# Side-chain swaps in a nanobody against a helix-turn-helix regulator

The target is a helix-turn-helix transcriptional regulator from Actinomycetota.

Target sequence: MPTDSLGTAIRAARAAHGLSLQQVAERAGCSPGYVHKLEMDRVRTPSPRVLAGLAEALGLPYDQLMGAAGYEPLATAPTPPAMPGAIKRYSNAHIVKLLEEVQRELAAIRELLATTIRVQ

Starting nanobody, numbered sequentially along the chain: QVQLVESGGGLVQAGDSLRVSCAGSGFTFSSHPMGWFRQAPGKEREFVASIFSDGSAYYADSVRGRFTISRDNAESMMYLQMNSLKPEDTAVYYCAANDPRIFSSNPQALYAYWGQGTQVTVSS

Computed backbone of the complex, before any changes:
């Protein structure tokens, strides 16, 4: 079974969407040369900012891009952006999971409040 | 349940125009990159056009300047306007939706949702 590297996943997503290197670079906020090096697995420590841009640009899950780049999922996920004005960028799947967790926590809080308030 | 349903295919003459449509349901349409693919008899399925949530559109070289992809996120619809049709455009046209939760080195895996296709036939 072939191993999914960072570079092969980026290349596959670019091919799937019919994008050139320049078009990916424009969408992700980096140079076409950097995208090419990423596709060749020639960047040892890819920038988390660029990986976040690629996740958005290519429709890929950010946490799995970070993992493929060698960042530890437990220590750095979700990775807060260091950029000015940036908010955390998550894949759609990751966002859905977080929303489900929030909904479960809200339901638990409502149960506690209902129990506490009715004595009054 | 995700569903993609194409419509609008048919038989036309070379040089004619045709518009095919894709209706999406069962997912948040506006948050997914979408695409059109086609498969001629005896050939591999090939990329035709893609469109992102922000409306940015990209095309295969063979259709650039003749085809226009568009989306209506409010109605969960995607369209492909095909102008100046040629016999080599004859194919089954599929709409597809990317699933941004998928991480794979296989391009075919990244479009997780597919319609059944609509036949476009261009006679000379």
């Amino acid at each position: 079974m072939p191993t999914d590297s960072l570079g092969t996943a980026i290349r596959a997503a670019r091919a799937a969407h019919g994008l050139s290197l320049q078009q990916v670079a424009e969408r992700a906020g980096c140079s076409p040369g950097y995208v090419h090096k990423l596709e060749m697995d020639r960047v040892r420590t890819p920038s988390p900012r660029v990986l976040a841009g690629l996740a958005e640009a290519l429709g890929l899950p950010y946490d799995q891009l970070m993992g493929a780049a060698g960042y530890e999922p437990l220590a750095t996920a979700p990775t807060p952006p260091a950029m000015p004005g940036a908010i955390k960028r998550y894949s759609n799947a990751h966002i859905v999971k977080l929303l489900e967790e929030v909904q479960r926590e809200l339901a638990a809080i409502r149960e506690l409040l209902a129990t506490t308030i009715r004595v009054q | 349940q995700v569903q993609l349903v194409e419509s609008g295919g048919g038989l036309v003459q070379a040089g004619d125009s045709l518009r095919v449509s894709c209706a999406g349901s069962g997912f948040t349409f506006s948050s997914h990159p979408m695409g059109w693919f086609r498969q001629a008899p005896g050939k591999e399925r090939e990329f035709v056009a893609s469109i992102f949530s922000d409306g940015s559109a990209y095309y295969a070289d063979s259709v650039r300047g003749r085809f226009t992809i568009s989306r209506d996120n409010a109605e969960s619809m995607m369209y492909l306007q095909m102008n100046s049709l040629k016999p080599e455009d004859t194919a089954v046209y599929y709409c597809a939706a990317n699933d941004p939760r998928i991480f794979s080195s296989n391009p075919q895996a990244l479009y997780a949702y597919w319609g059944q296709g609509t036949q476009v036939t261009v006679s000379s």

All structures and effects here come from computed predictions of the interface, not from measurements.

## F103Y and S105W

What happens when F103Y and S105W alter the binder's CDR3 loop, where Phe103 lies against target Asp4, Ala9, Pro61, Gln64, Leu65 and Ala68, and Ser105 hydrogen-bonds to target Asp4 and Thr8?

The mutant ranks far lower, so the starting design remains the template, the best design so far. No reliable pose emerges. Added bulk may crowd this patch, but either swap could be responsible.

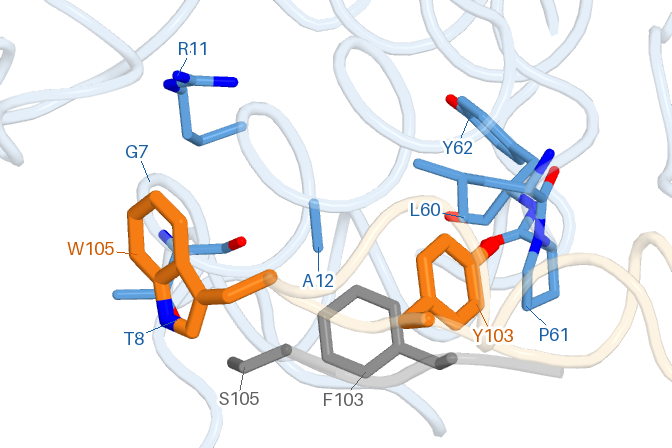
S105W and F103Y overlaid near target Thr8 and Pro61, with old side chains gray, new ones orange and target residues blue. Each close-up shows one of several predicted models, with close polar atoms joined by dashes; the text follows the consensus of the predictions, so the two can differ.

## S31A and I102T

Do S31A and I102T matter, when binder Ser31 has no steady contact and Ile102 only grazes target Leu60 and Pro61?

The predicted effect is negative. The new residues keep the same contact pattern, which leaves the drop unexplained.

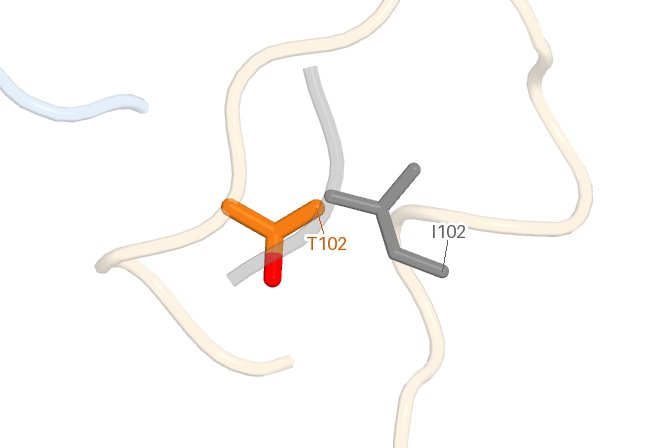
I102T, with no target residue near enough to draw.

## S104R and L110F

Binder Ser104 brushes target Asp4, Ala9 and Ala12, while Leu110 rests on target Ala12, Ala13 and Ala16. How do S104R and L110F fare?

They are predicted to be severely damaging. The binder's placement becomes uncertain, and the two effects cannot be separated.

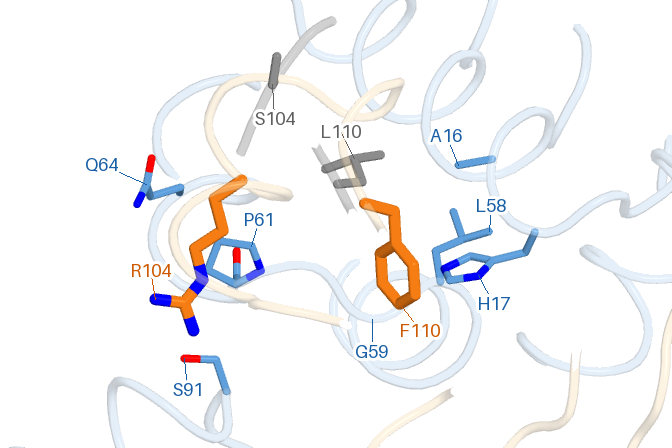
L110F and S104R overlaid on the template pose, with target Ala16, His17 and Pro61.

## F52S and F103S

What follows from F52S and F103S, which remove one binder ring from target His17, Leu19 and Arg27 and another from the target's Pro61 patch?

The pair is computed to be highly unfavorable. No convincing complex forms, probably because small, polar serines cannot cover the surface the rings bury.

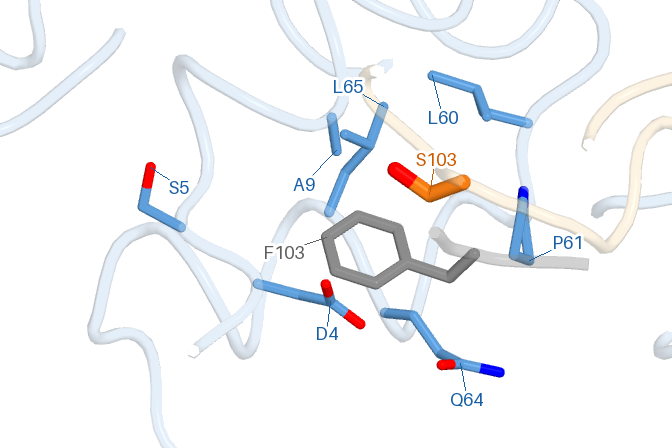
F103S overlaid among target Ala9, Pro61 and Leu65.

## S31E and S104R

How do S31E and S104R rank, given that they put charges on two binder positions with little or no target contact?

They rank far below the template, with no dependable pose. S104R has now appeared in two large drops, which makes it a suspect without isolating it.

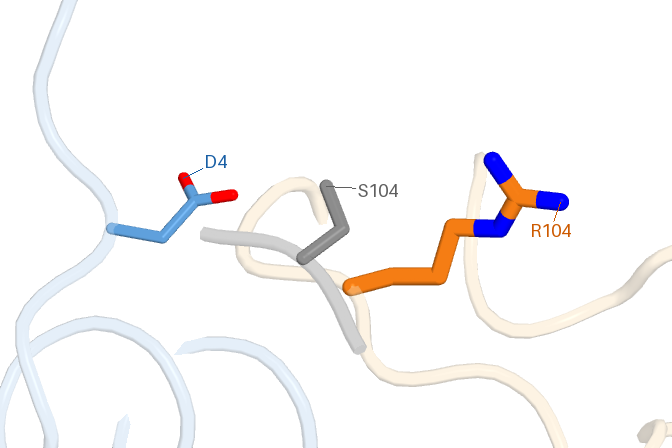
S104R overlaid beside target Asp4.

## S56D and N98R

Binder Ser56 just reaches target Arg27, and Asn98 leans on target His17. What do S56D and N98R do?

This mutant ranks higher and becomes the template. Binder Asp56 forms a salt bridge with target Arg27, while Arg98 hydrogen-bonds to target His17 and the backbone of Leu58 and Gly59. Either swap could help: one pairs opposite charges, and the other reaches a helix end, where backbone carbonyls often lack partners.

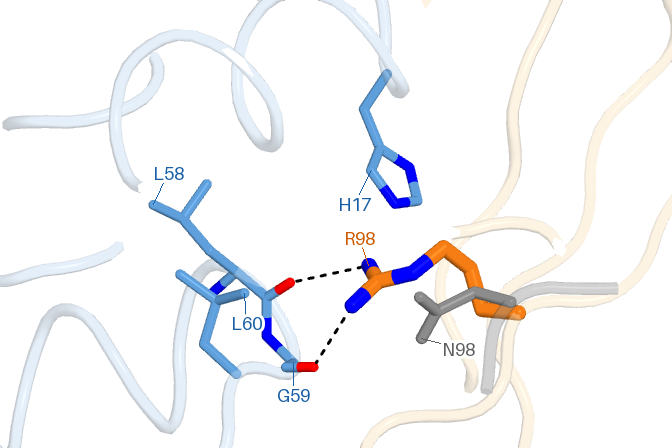
N98R with target His17, Leu58 and Gly59, the old binder overlaid on the new pose.

## Y59H and R98Y

What if Y59H replaces a binder residue that skims target Gly18, and R98Y replaces the arginine bonded to target His17, Leu58 and Gly59?

The predicted effect is positive, and both swaps join the template. Binder Tyr98 keeps the two backbone bonds and lies against target Ala16, His17 and Gly59, whereas binder His59 has no lasting contact. Combining ring packing with hydrogen bonding is a plausible benefit, though Y59H may contribute.

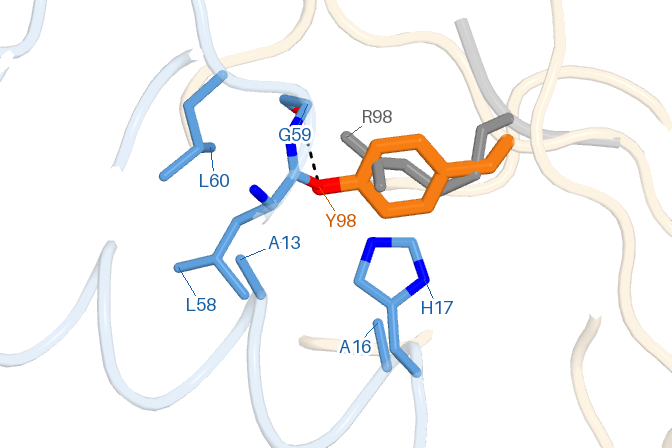
R98Y with target Ala16, His17, Leu58 and Gly59, the old binder overlaid on the new pose.

## Y58N and L110W

Binder Tyr58 covers target Leu19 and Gln23, and Leu110 covers target Ala12, Ala13 and Ala16. Where do Y58N and L110W leave the design?

It ranks far lower and cannot be placed with confidence. Lost ring packing at binder position 58 or a poorly fitting tryptophan could be the cause.

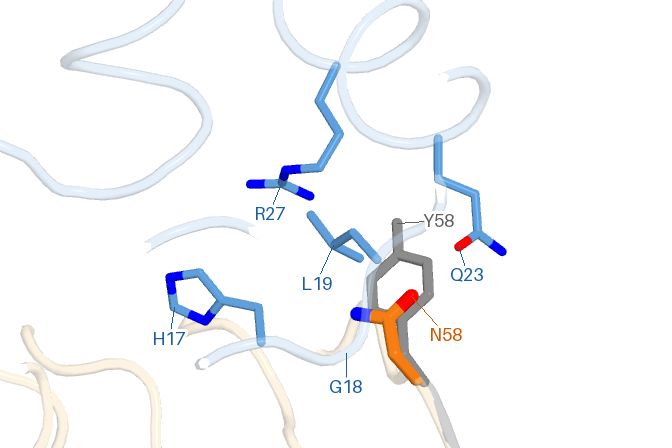
Y58N overlaid near target Leu19, Gln23 and Arg27.

## Y98I and P100Y

What comes of Y98I and P100Y, when binder Tyr98 spans target His17 and the Leu58–Gly59 backbone, and Pro100 sits on target Gly59?

The result is computed to be strongly unfavorable, and the pose is unresolved. Isoleucine cannot make side-chain hydrogen bonds, and losing proline may loosen the loop.

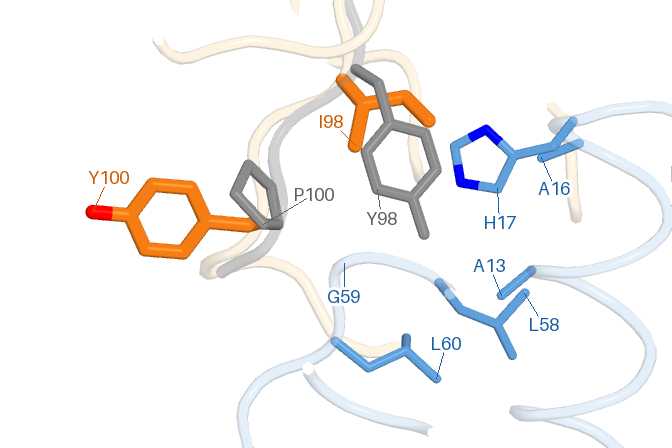
Y98I and P100Y overlaid near target His17, Leu58 and Gly59.

## Y98E and L110K

How does the design respond to Y98E and L110K, which replace the binder's ring beside target His17 and its leucine on the target's alanines?

The predicted effect is sharply negative, with no trustworthy pose. Glutamate cannot normally donate hydrogen bonds to backbone carbonyls, and alanines offer lysine no countercharge, so both are plausibly costly to bury.

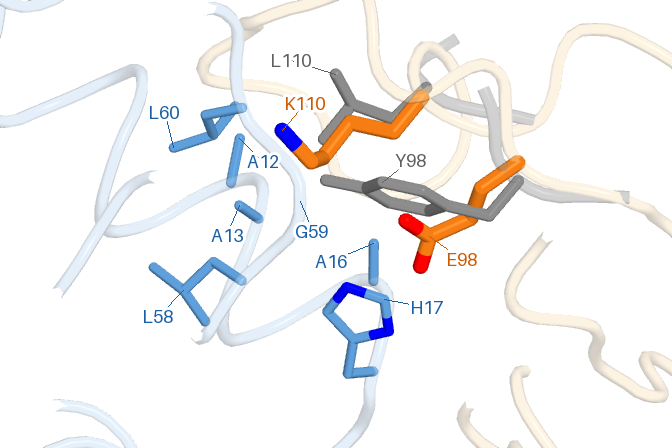
Y98E and L110K overlaid near target Ala12, Ala13, Ala16 and His17.

## F52L and F103S

Binder Phe52 contacts target His17, Leu19 and Arg27, and Phe103 occupies the target's Pro61 patch. What is the effect of F52L with F103S?

The combination is predicted to be very damaging, and no clear binding mode appears. Keeping binder position 52 hydrophobic does not rescue F103S, which suggests that the Phe103 ring matters, although leucine may also fit poorly.

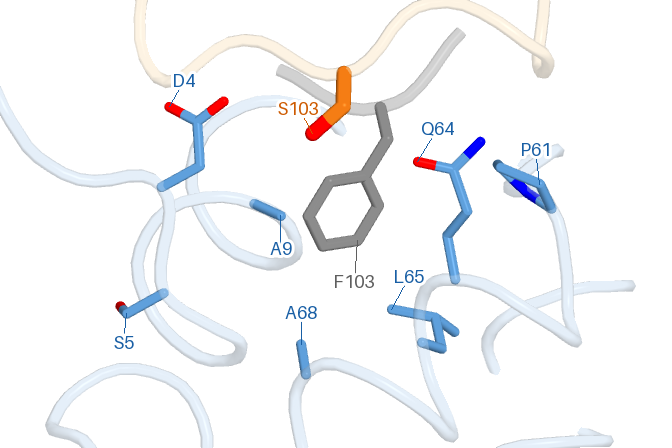
F103S overlaid among target Pro61, Gln64, Leu65 and Ala68.

## P33I and Y98R

What about P33I and Y98R, which change two binder residues that both press on target His17?

The mutant ranks far lower and lacks a credible pose. An earlier template accommodates Arg98, so suspicion falls on the branched isoleucine, which may crowd target His17 or reshape the binder's CDR1.

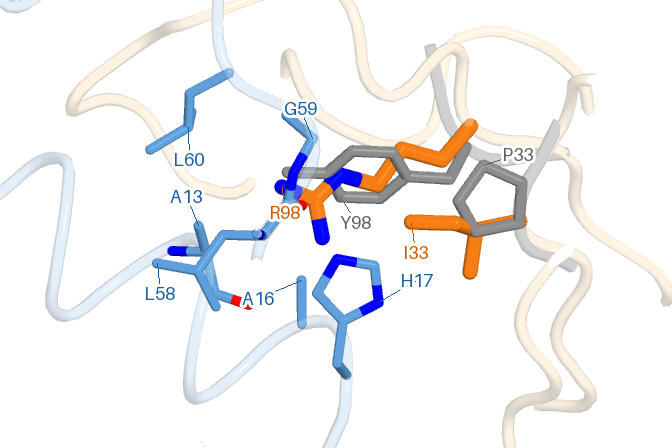
Y98R and P33I overlaid near target Ala16, His17 and Leu58.

## R101K and L110Y

Binder Arg101 lightly touches target Pro61 and Gln64, and Leu110 lies on the target's alanines. Do R101K and L110Y change the ranking?

Hardly: they are predicted to be tolerated, and the template stays. Binder Tyr110 keeps the alanine contacts, reaches target Leu60 and hydrogen-bonds to the target's Ala9 backbone, while binder Lys101 remains peripheral. Losses nearby, including binder Tyr98's bond to target Gly59, may offset the gains.

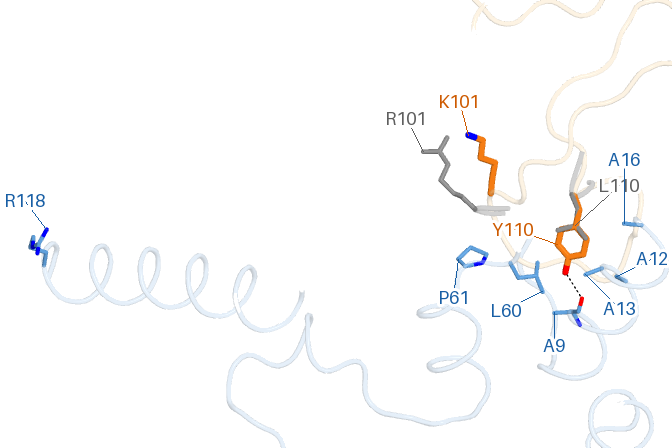
L110Y and R101K with target Ala9, Ala12, Ala13, Leu60 and Pro61.

## Y58F and R101A

What happens when Y58F trims the binder's tyrosine on target Leu19 and Gln23, and R101A shortens its arginine skirting target Pro61 and Gln64?

The mutant ranks about level with the template and is not carried forward. Binder Phe58 keeps the same packing and Ala101 stays marginal, suggesting that neither the hydroxyl nor the charge adds much.

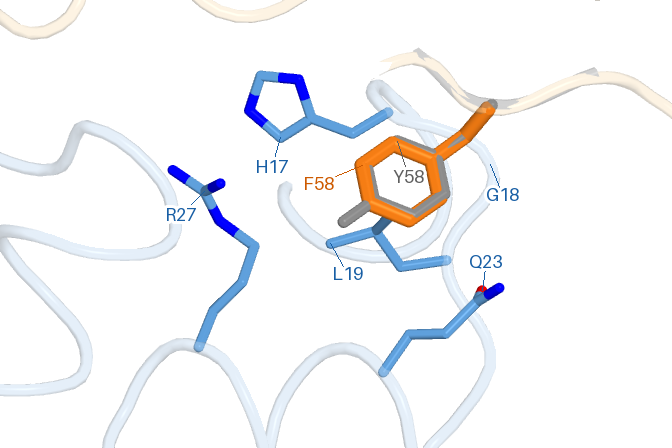
Y58F beside target Leu19 and Gln23.

## D54K and F103Y

Binder Asp54 now only grazes target Arg27, while Phe103 still lies on the target's Pro61 patch. How do D54K and F103Y compare with the template?

They are computed to be highly unfavorable, leaving the pose in doubt. Lysine may repel target Arg27, and the added hydroxyl may suit the largely nonpolar patch poorly.

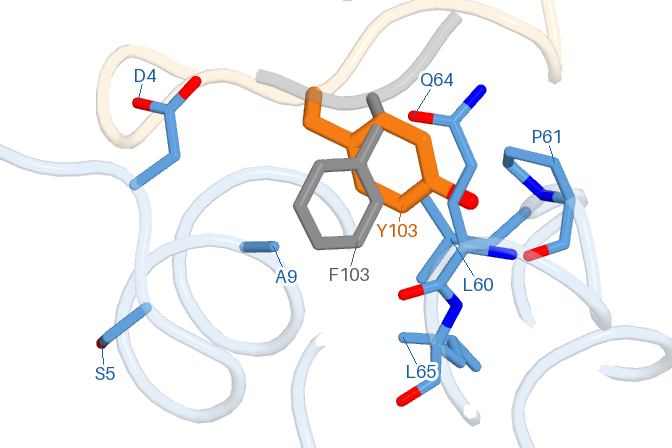
F103Y overlaid among target Ala9, Pro61 and Leu65.

## Y58F and Y98N

What if Y58F, at the binder's contact with target Leu19 and Gln23, accompanies Y98N, which removes its ring from target Ala16, His17 and Gly59?

This mutant ranks lower. Binder Phe58 keeps its contacts and adds target Arg27, but binder Asn98 touches only target His17 and makes neither backbone bond. Since Y58F is tolerated alongside R101A, asparagine's shorter reach is the likelier cause.

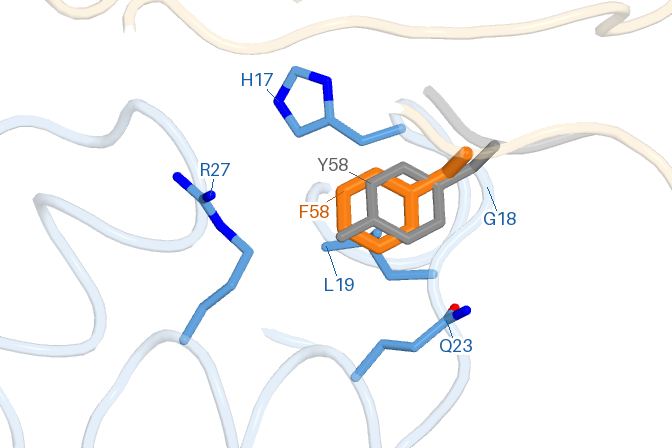
Y58F with target Leu19, Gln23 and Arg27.

## F103N and S104F

Binder Phe103 nestles against the target's Pro61 patch, and Ser104 skims target Asp4, Thr8, Ala9 and Ala12. What results when F103N and S104F move the ring along by one residue?

The predicted effect is strongly negative. The pose shifts, binder Asn103 has no stable contact, and Phe104 meets target Leu106, outside the original site. A neighboring ring apparently cannot stand in for the lost one.

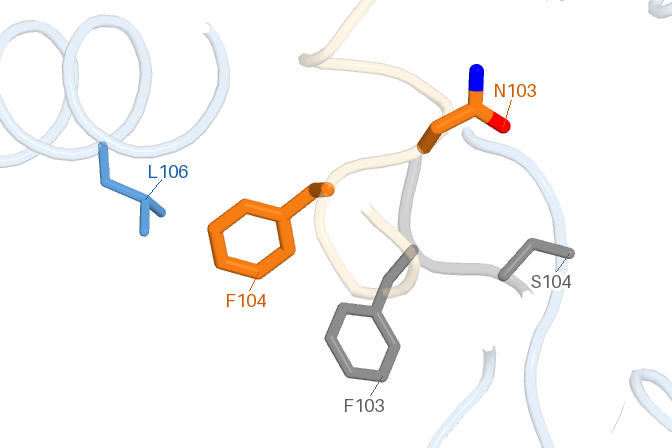
F103N and S104F with target Leu106, the old binder overlaid on the new pose.

## Y98R and F103Y

How do Y98R and F103Y fare, replacing the binder's tyrosine between target His17 and Gly59 and its phenylalanine on the target's Pro61 patch?

They rank far lower. Binder Arg98 keeps the backbone bonds, but Tyr103 loses packing with target Asp4 and Ala68, and binder Pro33, Pro100 and Ser105 each lose a contact. Every mutant containing F103Y drops steeply, so the hydroxyl probably disturbs the fit, though it is never tested alone.

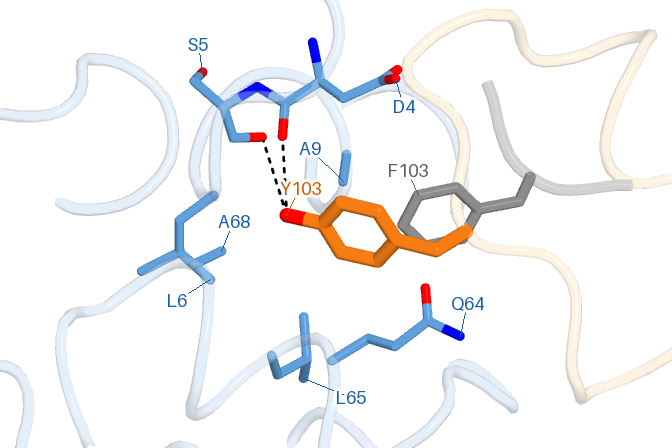
F103Y with target Asp4, Ala9, Gln64, Leu65 and Ala68.

## The design with S56D, Y59H and N98Y

The best design overall carries these three swaps and ranks far higher than the start, with a confidently predicted interface.

Final sequence: QVQLVESGGGLVQAGDSLRVSCAGSGFTFSSHPMGWFRQAPGKEREFVASIFSDGDAYHADSVRGRFTISRDNAESMMYLQMNSLKPEDTAVYYCAAYDPRIFSSNPQALYAYWGQGTQVTVSS

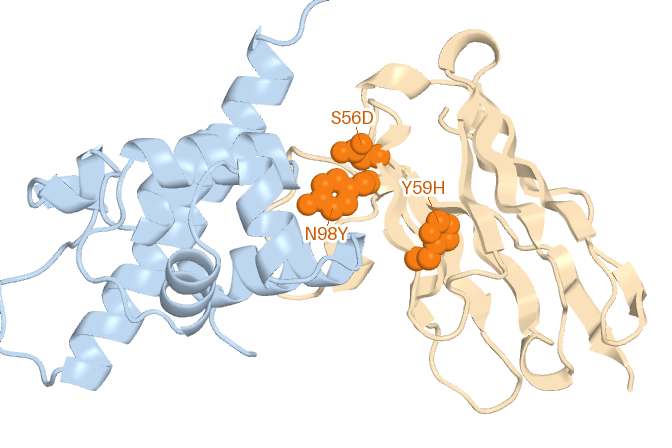
The final complex, with the target pale blue, the binder pale orange and side chains that differ from the start as orange spheres.

What does this target want from a binder?

Because the swaps come in pairs, preferences at single positions are inferences. The predictions favor phenylalanine at binder position 103, against target Ala9, Pro61 and Leu65. At binder position 98 they favor tyrosine, which both packs beside target His17 and reaches the target's Leu58–Gly59 backbone. They also favor an acid facing target Arg27, supplied by binder Asp56.

Around these, the favored binder keeps Pro33 and Phe52 on target His17, an aromatic ring at 58 on target Leu19, Pro100 on target Gly59, and Ser105 bonded to target Asp4 and Thr8. Leucine or tyrosine at binder position 110 suits the target's alanines, and binder position 101 appears permissive.

The predictions disfavor mutants with polar replacements for binder Phe103, even tyrosine, bulky residues at 104 or 105, short or acidic side chains at 98, or a charge over the target's alanines.